# Editing an antibody against a Trichophyton cyanovirin-N domain

The target is a cyanovirin-N domain-containing protein from the fungus Trichophyton, and this sequence may be just one domain of it: MSFHQSAQGVRLEDDHVLVAELRNDNGDYVTARLDLNSVLGNFNGNFSWGERDFSNSACNIRLQFDEAINLPILRATLTTSSGDQVARDVNLAERITNKNGCFELQ

The site spans strands, helices and loops, mixing aromatic side chains with small polar and charged ones. The binder is an antibody Fv that starts as: VH: EVQLVESGGGLVQPGGSLRLSCAASGYDIRLWSLHWVRQAPGKGLEWVARVNPKRGETSYNQKFKGRFTLSVDNSKNTAYLQMNSLRAEDTAVYYCARGFLEWWGQGTLVTVSS VL: DIQMTQSPSSLSASVGDRVTITCRSSQSSTSGLVLSFVHWYQQKPGKAPKLLIYTDDKLVSGVPSRFSGSGSGTDFTLTISSLQPEDFATYFCSQDYKDHTTFGQGTKVEIK

Modelled complex:
């Protein structure tokens, strides 16, 4: 199940580390970390899952929750292959889940 | 216009050393990961190494047993592959590529022969 | 420590044929904190490889729509729906696992 539904204090550290307190199978909340640079890249100004080091070519990086849909949206300005700057978003819940208080990829 | 240009290939004797260069132009090398990939004549592609040029983190194909070292000089917008203790089986075209291997140079030929 | 087994090693086909190339990974694409996908490349003689398909099934802009990728888990497929004369080349799959990349051995597509 998507991690944000069983998480508290969802935040971004150092512009690329996802941090939250995740509920485990015992109902306890434990701190979990996922370096998004290990799972996200930038392909020609678009976030690309399964790639690396998106923050190398990004600025204005932030994590926002859309109150209407309650989704953990990563926002940034990405550099395209030609050097242009483009605003982009990605829903982290697309690929990130909570399994027993740990982040897991799907 | 984005280009990656490899250089430094040539003929070298077994046991010798060679340093390859990958000069990037049209973009700042720090923006994407950079890789070396090689291809022996008539053979397939073999990944050699990766660097995050901004942070200096490197990863190597263990096959090369520490004989190859990848480095970056960001002020020259250039990556290097230092190859030591060369063997005949290291004969190949060496490519540099960026990102997740979506952009490639044209390659430079290394021949290891007596 | 991923191995990619690509098949066939070569094939002959006529213009207009449907061509299918497969890759099998020794490791599932997702494992805990690792997200991994297959990419497909075309290489013509004397040239560097060119990316065709990324992230299993996404077509690179400018690549003809007759190319498609599919698959999941450990089994992945590149399909050329109607082979054209410019498509004879060698095709490679690749997979990233953590911070390493592994290529399949390649498939040479020859025109009959």
């Amino acid at each position: 199940m998507s991690f944000h539904q069983s998480a508290q204090g969802v935040r971004l550290e150092d512009d690329h580390v996802l941090v939250a307190e995740l509920r485990n199978d015992n109902g306890d909340y434990v701190t979990a970390r996922l370096d998004l640079n290990s799972v996200l890249g930038n392909f020609n100004g678009n976030f690309s899952w399964g790639e690396r080091d998106f923050s190398n070519s990004a600025c204005n990086i932030r994590l926002q929750f859309d109150e209407a849909i309650n989704l953990p949206i990563l926002r940034a300005t990405l550099t395209t292959s030609s050097g242009d700057q483009v605003a982009r978003d990605v829903n982290l819940a697309e690929r990130i889940t909570n399994k027993n208080g740990c982040f897991e990829l799907q | 216009e984005v280009q990656l240009v490899e250089s430094g290939g040539g003929l070298v004797q077994p046991g010798g050393s060679l340093r390859l260069s990958c000069a990037a132009s049209g973009y700042d090398i720090r923006l994407w990961s950079l890789h070396w990939v090689r291809q022996a004549p008539g053979k397939g592609l073999e990944w050699v190494a990766r660097v995050n040029p901004k942070r200096g983190e490197t990863s190597y194909n263990q096959k090369f047993k520490g004989r190859f070292t990848l480095s970056v000089d960001n002020s020259k917008n250039t990556a290097y592959l230092q190859m030591n203790s060369l063997r005949a089986e290291d004969t190949a075209v060496y490519y540099c590529a960026r990102g997740f291997l979506e952009w490639w140079g044209q390659g430079t030929l290394v021949t290891v022969s007596s | 420590d991923i191995q990619m087994t690509q098949s066939p090693s070569s094939l002959s086909a006529s213009v207009g044929d449907r061509v299918t190339i497969t890759c099998r990974s020794s490791q599932s694409s997702t494992s805990g904190l690792v997200l991994s996908f297959v990419h497909w490349y075309q290489q013509k003689p004397g040239k560097a490889p060119k990316l065709l398909i990324y992230t299993d099934d996404k077509l690179v802009s400018g690549v003809p729509s007759r190319f498609s990728g599919s698959g999941s888990g450990t089994d992945f497929t590149l399909t050329i729906s109607s082979l054209q004369p410019e498509d004879f080349a060698t095709y490679f799959c690749s997979q990233d696992y953590k911070d390493h990349t592994t290529f399949g051995q390649g498939t040479k597509v020859e025109i009959k």

H: and L: mark the antibody's heavy and light chains, while target residues have no prefix. Numbering runs sequentially along each chain. The structures and binding effects here are all model predictions, so experiments might show something different.

Initially, the heavy chain meets D53, N56, S57 and T79 to S81, and the light chain covers W49, G50, R95, F103 and L105. Both reach F43, E51 and R52. Each mutant is made from the best design so far, called the baseline.

1. Is the mutant with H:R50->W and L:Y54->V predicted to bind more strongly or more weakly than the baseline? Far more weakly. Tryptophan rests against R52 and removes a close pairing of positive charges. Valine, however, only grazes F43, where tyrosine lay against it. Losing that aromatic contact may outweigh any relief, even though L:L51 now meets F43, but either edit could be responsible.

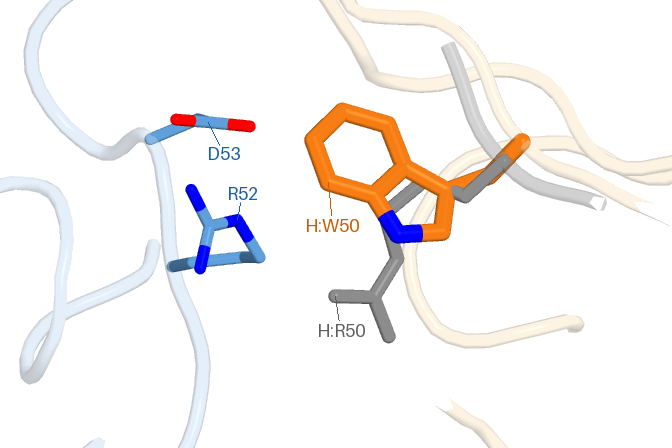
H:R50->W beside R52 and D53, with the old side chain gray, the new one orange and target residues blue. Here and below, any dashes link polar atoms that lie close in one sampled model; a bond that most other predictions lack is treated as absent in the text.

2. Which way does predicted binding move with H:L31->I and H:F100->D? Downward. Aspartate gives up phenylalanine's contact with F43 and puts a negative charge near E51, probably a poor trade. Isoleucine still touches S57 but loses the backbone hydrogen bond to it, and the bond from L:H39 to E51 also disappears.

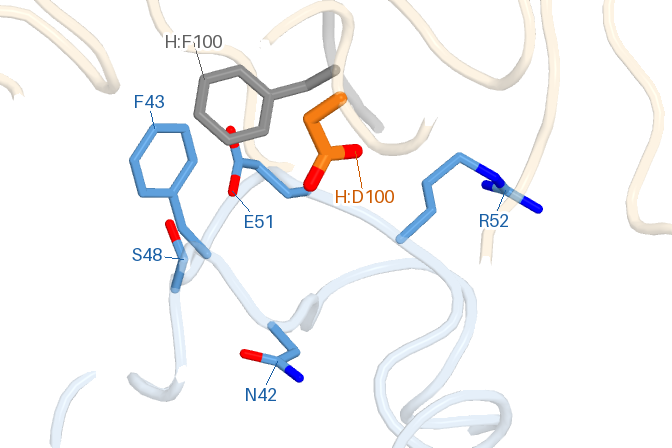
H:F100->D with N42, F43 and E51.

3. With H:E102->Y and L:T55->H, is the antibody expected to become less sticky toward the target? Yes, less sticky. Tyrosine touches F43 as glutamate did, and histidine hydrogen-bonds to the backbone of W49, a residue threonine only brushed. The cost may lie nearby, where L:H39 loses its hydrogen bond to E51 and L:F37 leaves R95.

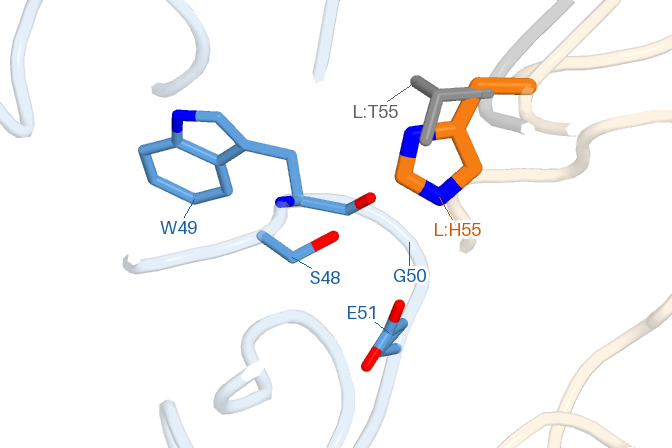
L:T55->H with S48, W49, G50 and E51.

4. Do H:L31->I and H:N52->D make a stronger or weaker predicted binder? A much weaker one. Asparagine hydrogen-bonds to both D53 and N56, whereas aspartate keeps only the N56 bond and presumably repels D53. Isoleucine again lacks the backbone bond to S57, and its neighbours H:R30 and H:W32 lose hydrogen bonds to N56 and N42, respectively.

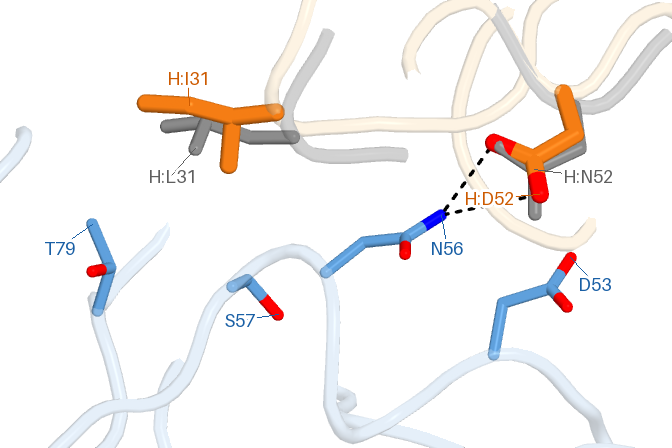
H:L31->I and H:N52->D with D53, N56, S57 and T79.

5. In which direction do H:R50->D and H:E102->M take modelled binding? Sharply downward. Aspartate turns the like-charge pairing with R52 into a salt bridge, and methionine maintains contact with F43, so the direct contacts don't explain the drop. Hydrogen bonds lost elsewhere, from H:S33 to D53 and from L:H39 to E51, may matter more.

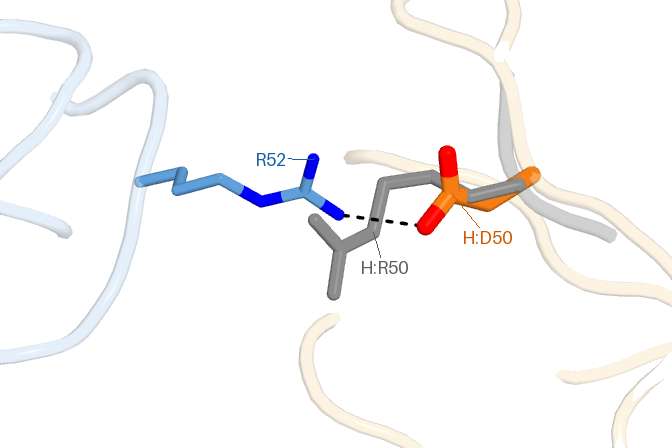
H:R50->D beside R52.

6. Does the antibody lose predicted stickiness with L:F37->A and L:D99->T? No, it gets stickier, and both edits join the baseline. Alanine keeps the contact with G50 while giving up W49 and R95. Meanwhile, L:T55 gains a hydrogen bond to S48, L:L51 meets F43 and L:D96 settles against E51. Removing the ring may let the light chain sit better. Threonine, like aspartate, hardly reaches R52, but its contribution can't be separated out.

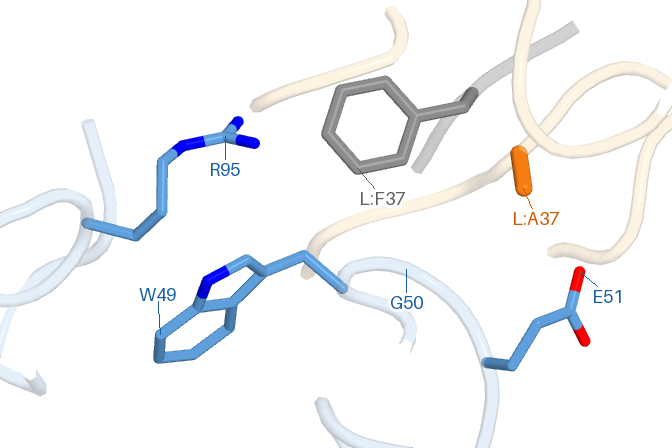
L:F37->A with W49, G50, E51 and R95.

7. Is the mutant with H:L31->V and L:T55->R computed to be stronger or weaker than this new baseline? Far weaker. Arginine lies against S48 and W49, but it loses threonine's hydrogen bond and brings a positive charge close to R95, which likely repels it. Valine, like isoleucine earlier, loses the backbone bond to S57, and the neighbouring bonds to N56 and N42 go too.

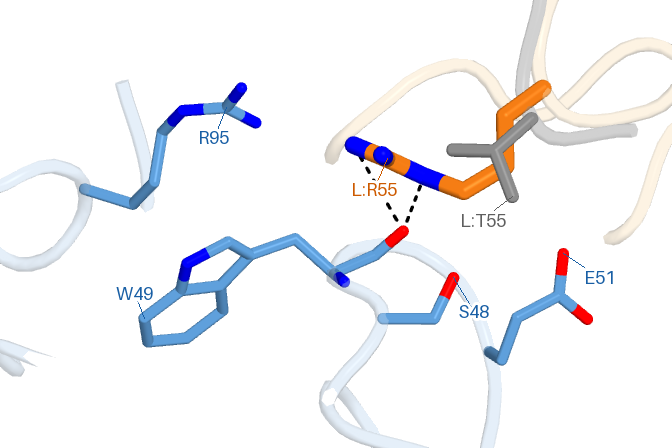
L:T55->R with S48, W49, E51 and R95.

8. Where does predicted binding go with H:G99->D and L:D96->R? Upward, and both edits are carried forward. Aspartate at L:96 faced E51 with the same charge. Arginine instead forms a salt bridge with it and hydrogen-bonds to the backbones of G50 and E51, plausibly outweighing its closeness to the positive R52. The new H:D99 only skims N42 and R52, yet the heavy chain gains hydrogen bonds from H:W32 to S57 and from H:K54 to N56, so both edits may contribute.

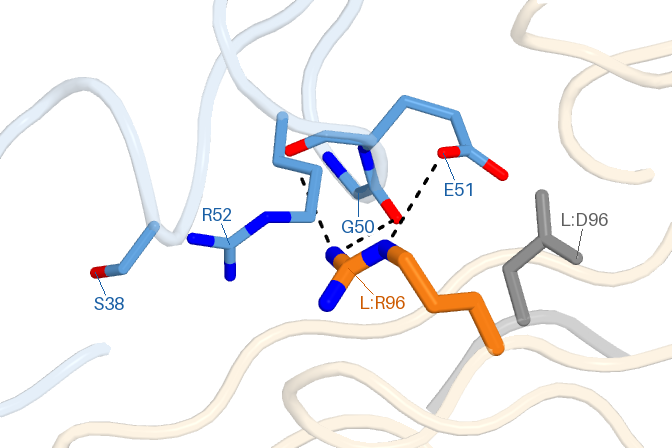
L:D96->R with S38, G50, E51 and R52.

9. With L:L35->V and L:R96->Y, does the modelled antibody become less sticky? Yes, much less. The shorter valine keeps G50 and L105 but no longer reaches V39, W49 or R95. Tyrosine stays against E51 and R52 and bonds to the backbone of S38, but forfeits arginine's salt bridge and its bonds to G50 and E51. Packing and charge pairing probably both suffer.

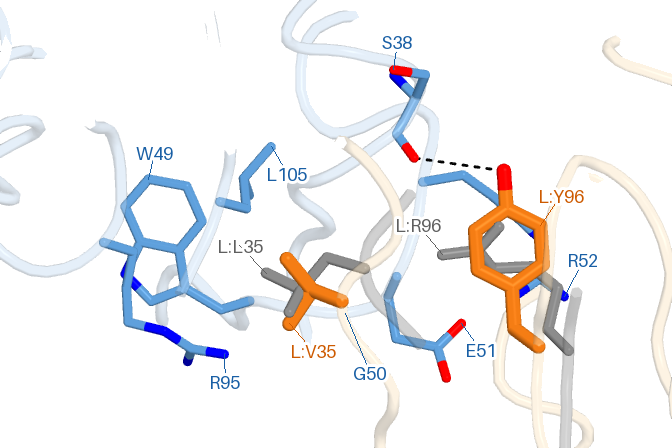
L:L35->V and L:R96->Y with S38, W49, E51, R95 and L105.

10. Do L:S29->T and L:K98->G give a stronger or weaker binder? Neither: it is predicted to be about on par, and the baseline stays. Position L:29 has no steady target contact with either residue. Glycine loses the hydrogen bond from lysine's backbone to R52, which suggests that this bond adds little.

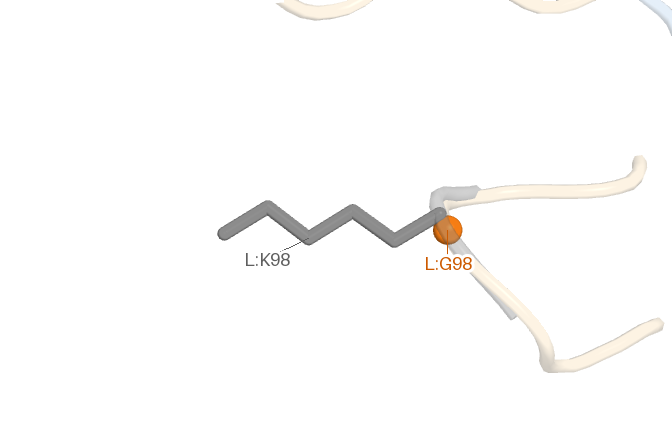
A close-up of L:K98->G.

11. Which way does computed binding shift with L:Y54->G and L:R96->Y? Steeply downward. Glycine leaves no side chain to cover F43. Tyrosine at L:96 bonds to the backbone of E51 but, being neutral, cannot pair with its charge. Either loss could account for the fall, and a new hydrogen bond from L:T55 to E51 apparently doesn't compensate.

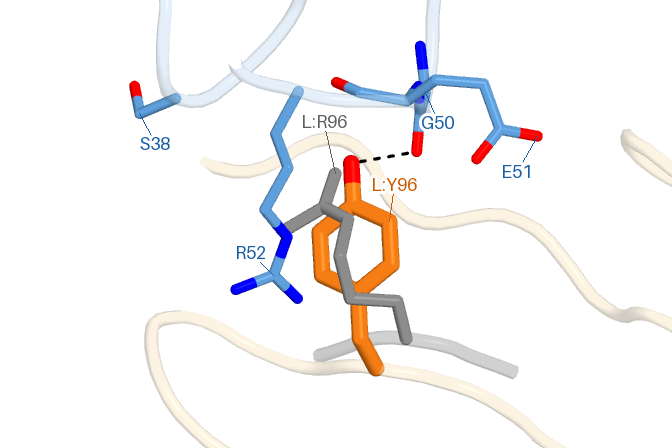
L:R96->Y with S38, G50, E51 and R52.

12. Should we expect a less sticky antibody from L:L35->F and L:T99->S? Yes, the prediction is less sticky. Phenylalanine keeps leucine's partners except V39, while L:T30 comes away from L105 and Q106, and H:R98 loses its bond to S81. The bulkier ring may unsettle its loop. Serine, like threonine, scarcely touches R52.

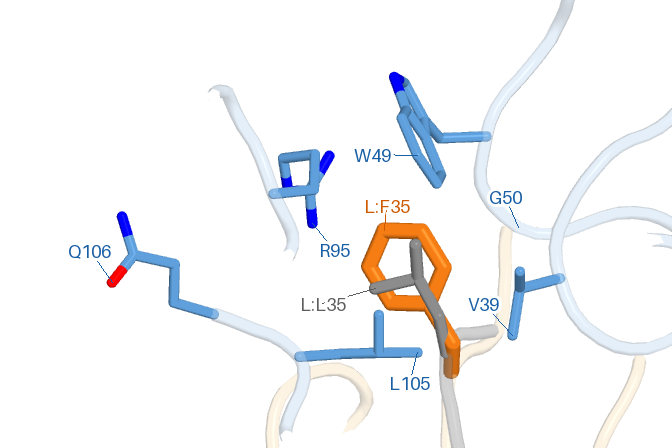
L:L35->F with V39, W49, R95, L105 and Q106.

13. Is predicted binding stronger or weaker with H:R50->Y and H:F100->N? Weaker. In the current baseline, H:R50 sits near R52 but also forms a salt bridge with D53, which tyrosine replaces with a hydrogen bond. Asparagine bonds to the backbone of N42 and still touches F43 and E51, but loses phenylalanine's contacts with G41 and S48. That broad patch seems to suit a ring better than a small polar group.

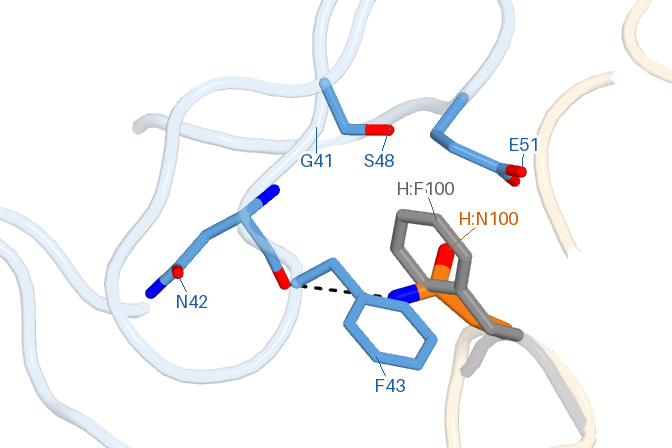
H:F100->N with G41, N42, F43, S48 and E51.

14. How does modelled binding move with L:L33->N and L:T55->W? A long way down. Leucine makes a hydrophobic contact with F103, which the polar asparagine merely brushes. Tryptophan leans on W49 and G50 but sacrifices the hydrogen bond to S48. With L:T30 also leaving L105 and L:L35 leaving V39, the light chain appears to fit less snugly.

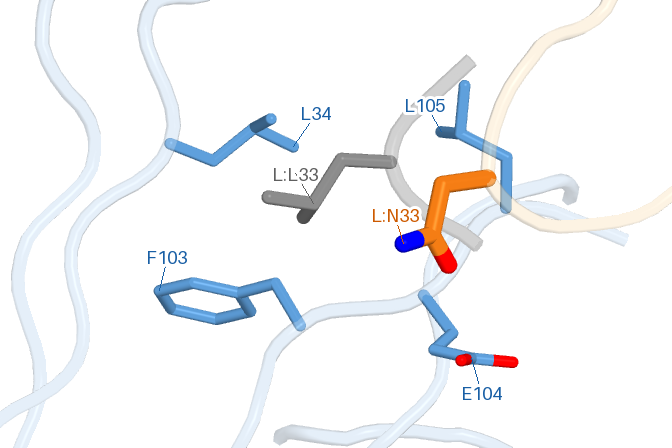
L:L33->N with L34, F103, E104 and L105.

15. With L:S31->T and L:R96->G, is the antibody predicted to be less sticky? Yes, by a large margin. Threonine adds only a glancing contact with E104, where serine had no steady partner. Glycine removes the salt bridge to E51 and the bonds to the G50 and E51 backbones, the likelier cause. As in both L:R96->Y mutants, the hydrogen bonds from H:W32 to S57 and from H:R98 to S81 vanish as well.

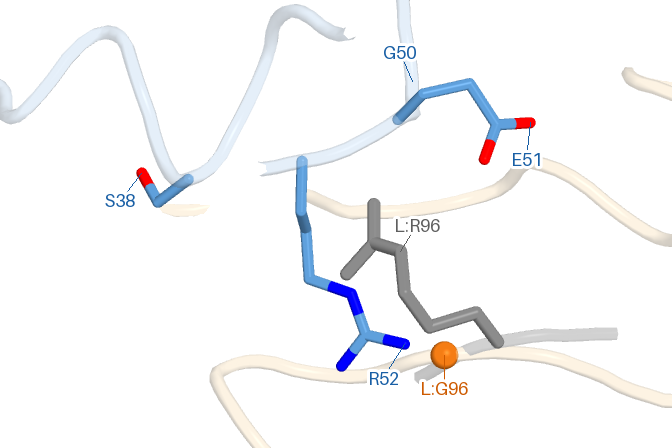
L:R96->G with S38, G50, E51 and R52.

The best design overall is mutant 8, which carries H:G99->D, L:F37->A, L:D96->R and L:D99->T. Its interface is modelled with confidence, and it is predicted to bind better than the start. Its sequence is: VH: EVQLVESGGGLVQPGGSLRLSCAASGYDIRLWSLHWVRQAPGKGLEWVARVNPKRGETSYNQKFKGRFTLSVDNSKNTAYLQMNSLRAEDTAVYYCARDFLEWWGQGTLVTVSS VL: DIQMTQSPSSLSASVGDRVTITCRSSQSSTSGLVLSAVHWYQQKPGKAPKLLIYTDDKLVSGVPSRFSGSGSGTDFTLTISSLQPEDFATYFCSQRYKTHTTFGQGTKVEIK

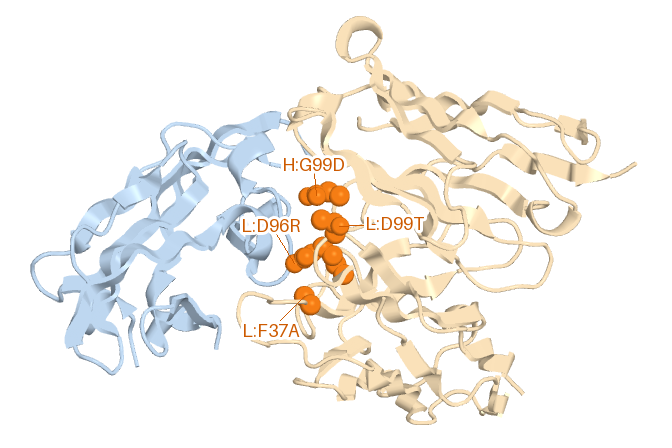
The whole final complex, with the target pale blue, the binder pale orange and side chains that differ from the start as orange spheres.

What does this target want from a binder? Because the edits all come in pairs, preferences at single positions are inferences. The predictions most consistently favor arginine at L:96, pairing with E51 and bonding to the backbone around it. They also favor aromatic rings at H:100 and L:54 against F43, and leucines at L:33 and L:35 against F103, W49 and L105. Small residues appear to suit L:37 and L:55, with alanine beside G50 and threonine bonding to S48. Around D53, N56 and S57, the favored design keeps H:L31, H:W32, H:R50 and H:N52.

The predictions argue against acids at H:52 or H:100, close to D53 and E51, as well as bulky residues at L:55, isoleucine or valine at H:31, and a smaller or larger side chain at L:35. They also suggest judging any new salt bridge or hydrogen bond alongside the contacts lost around it.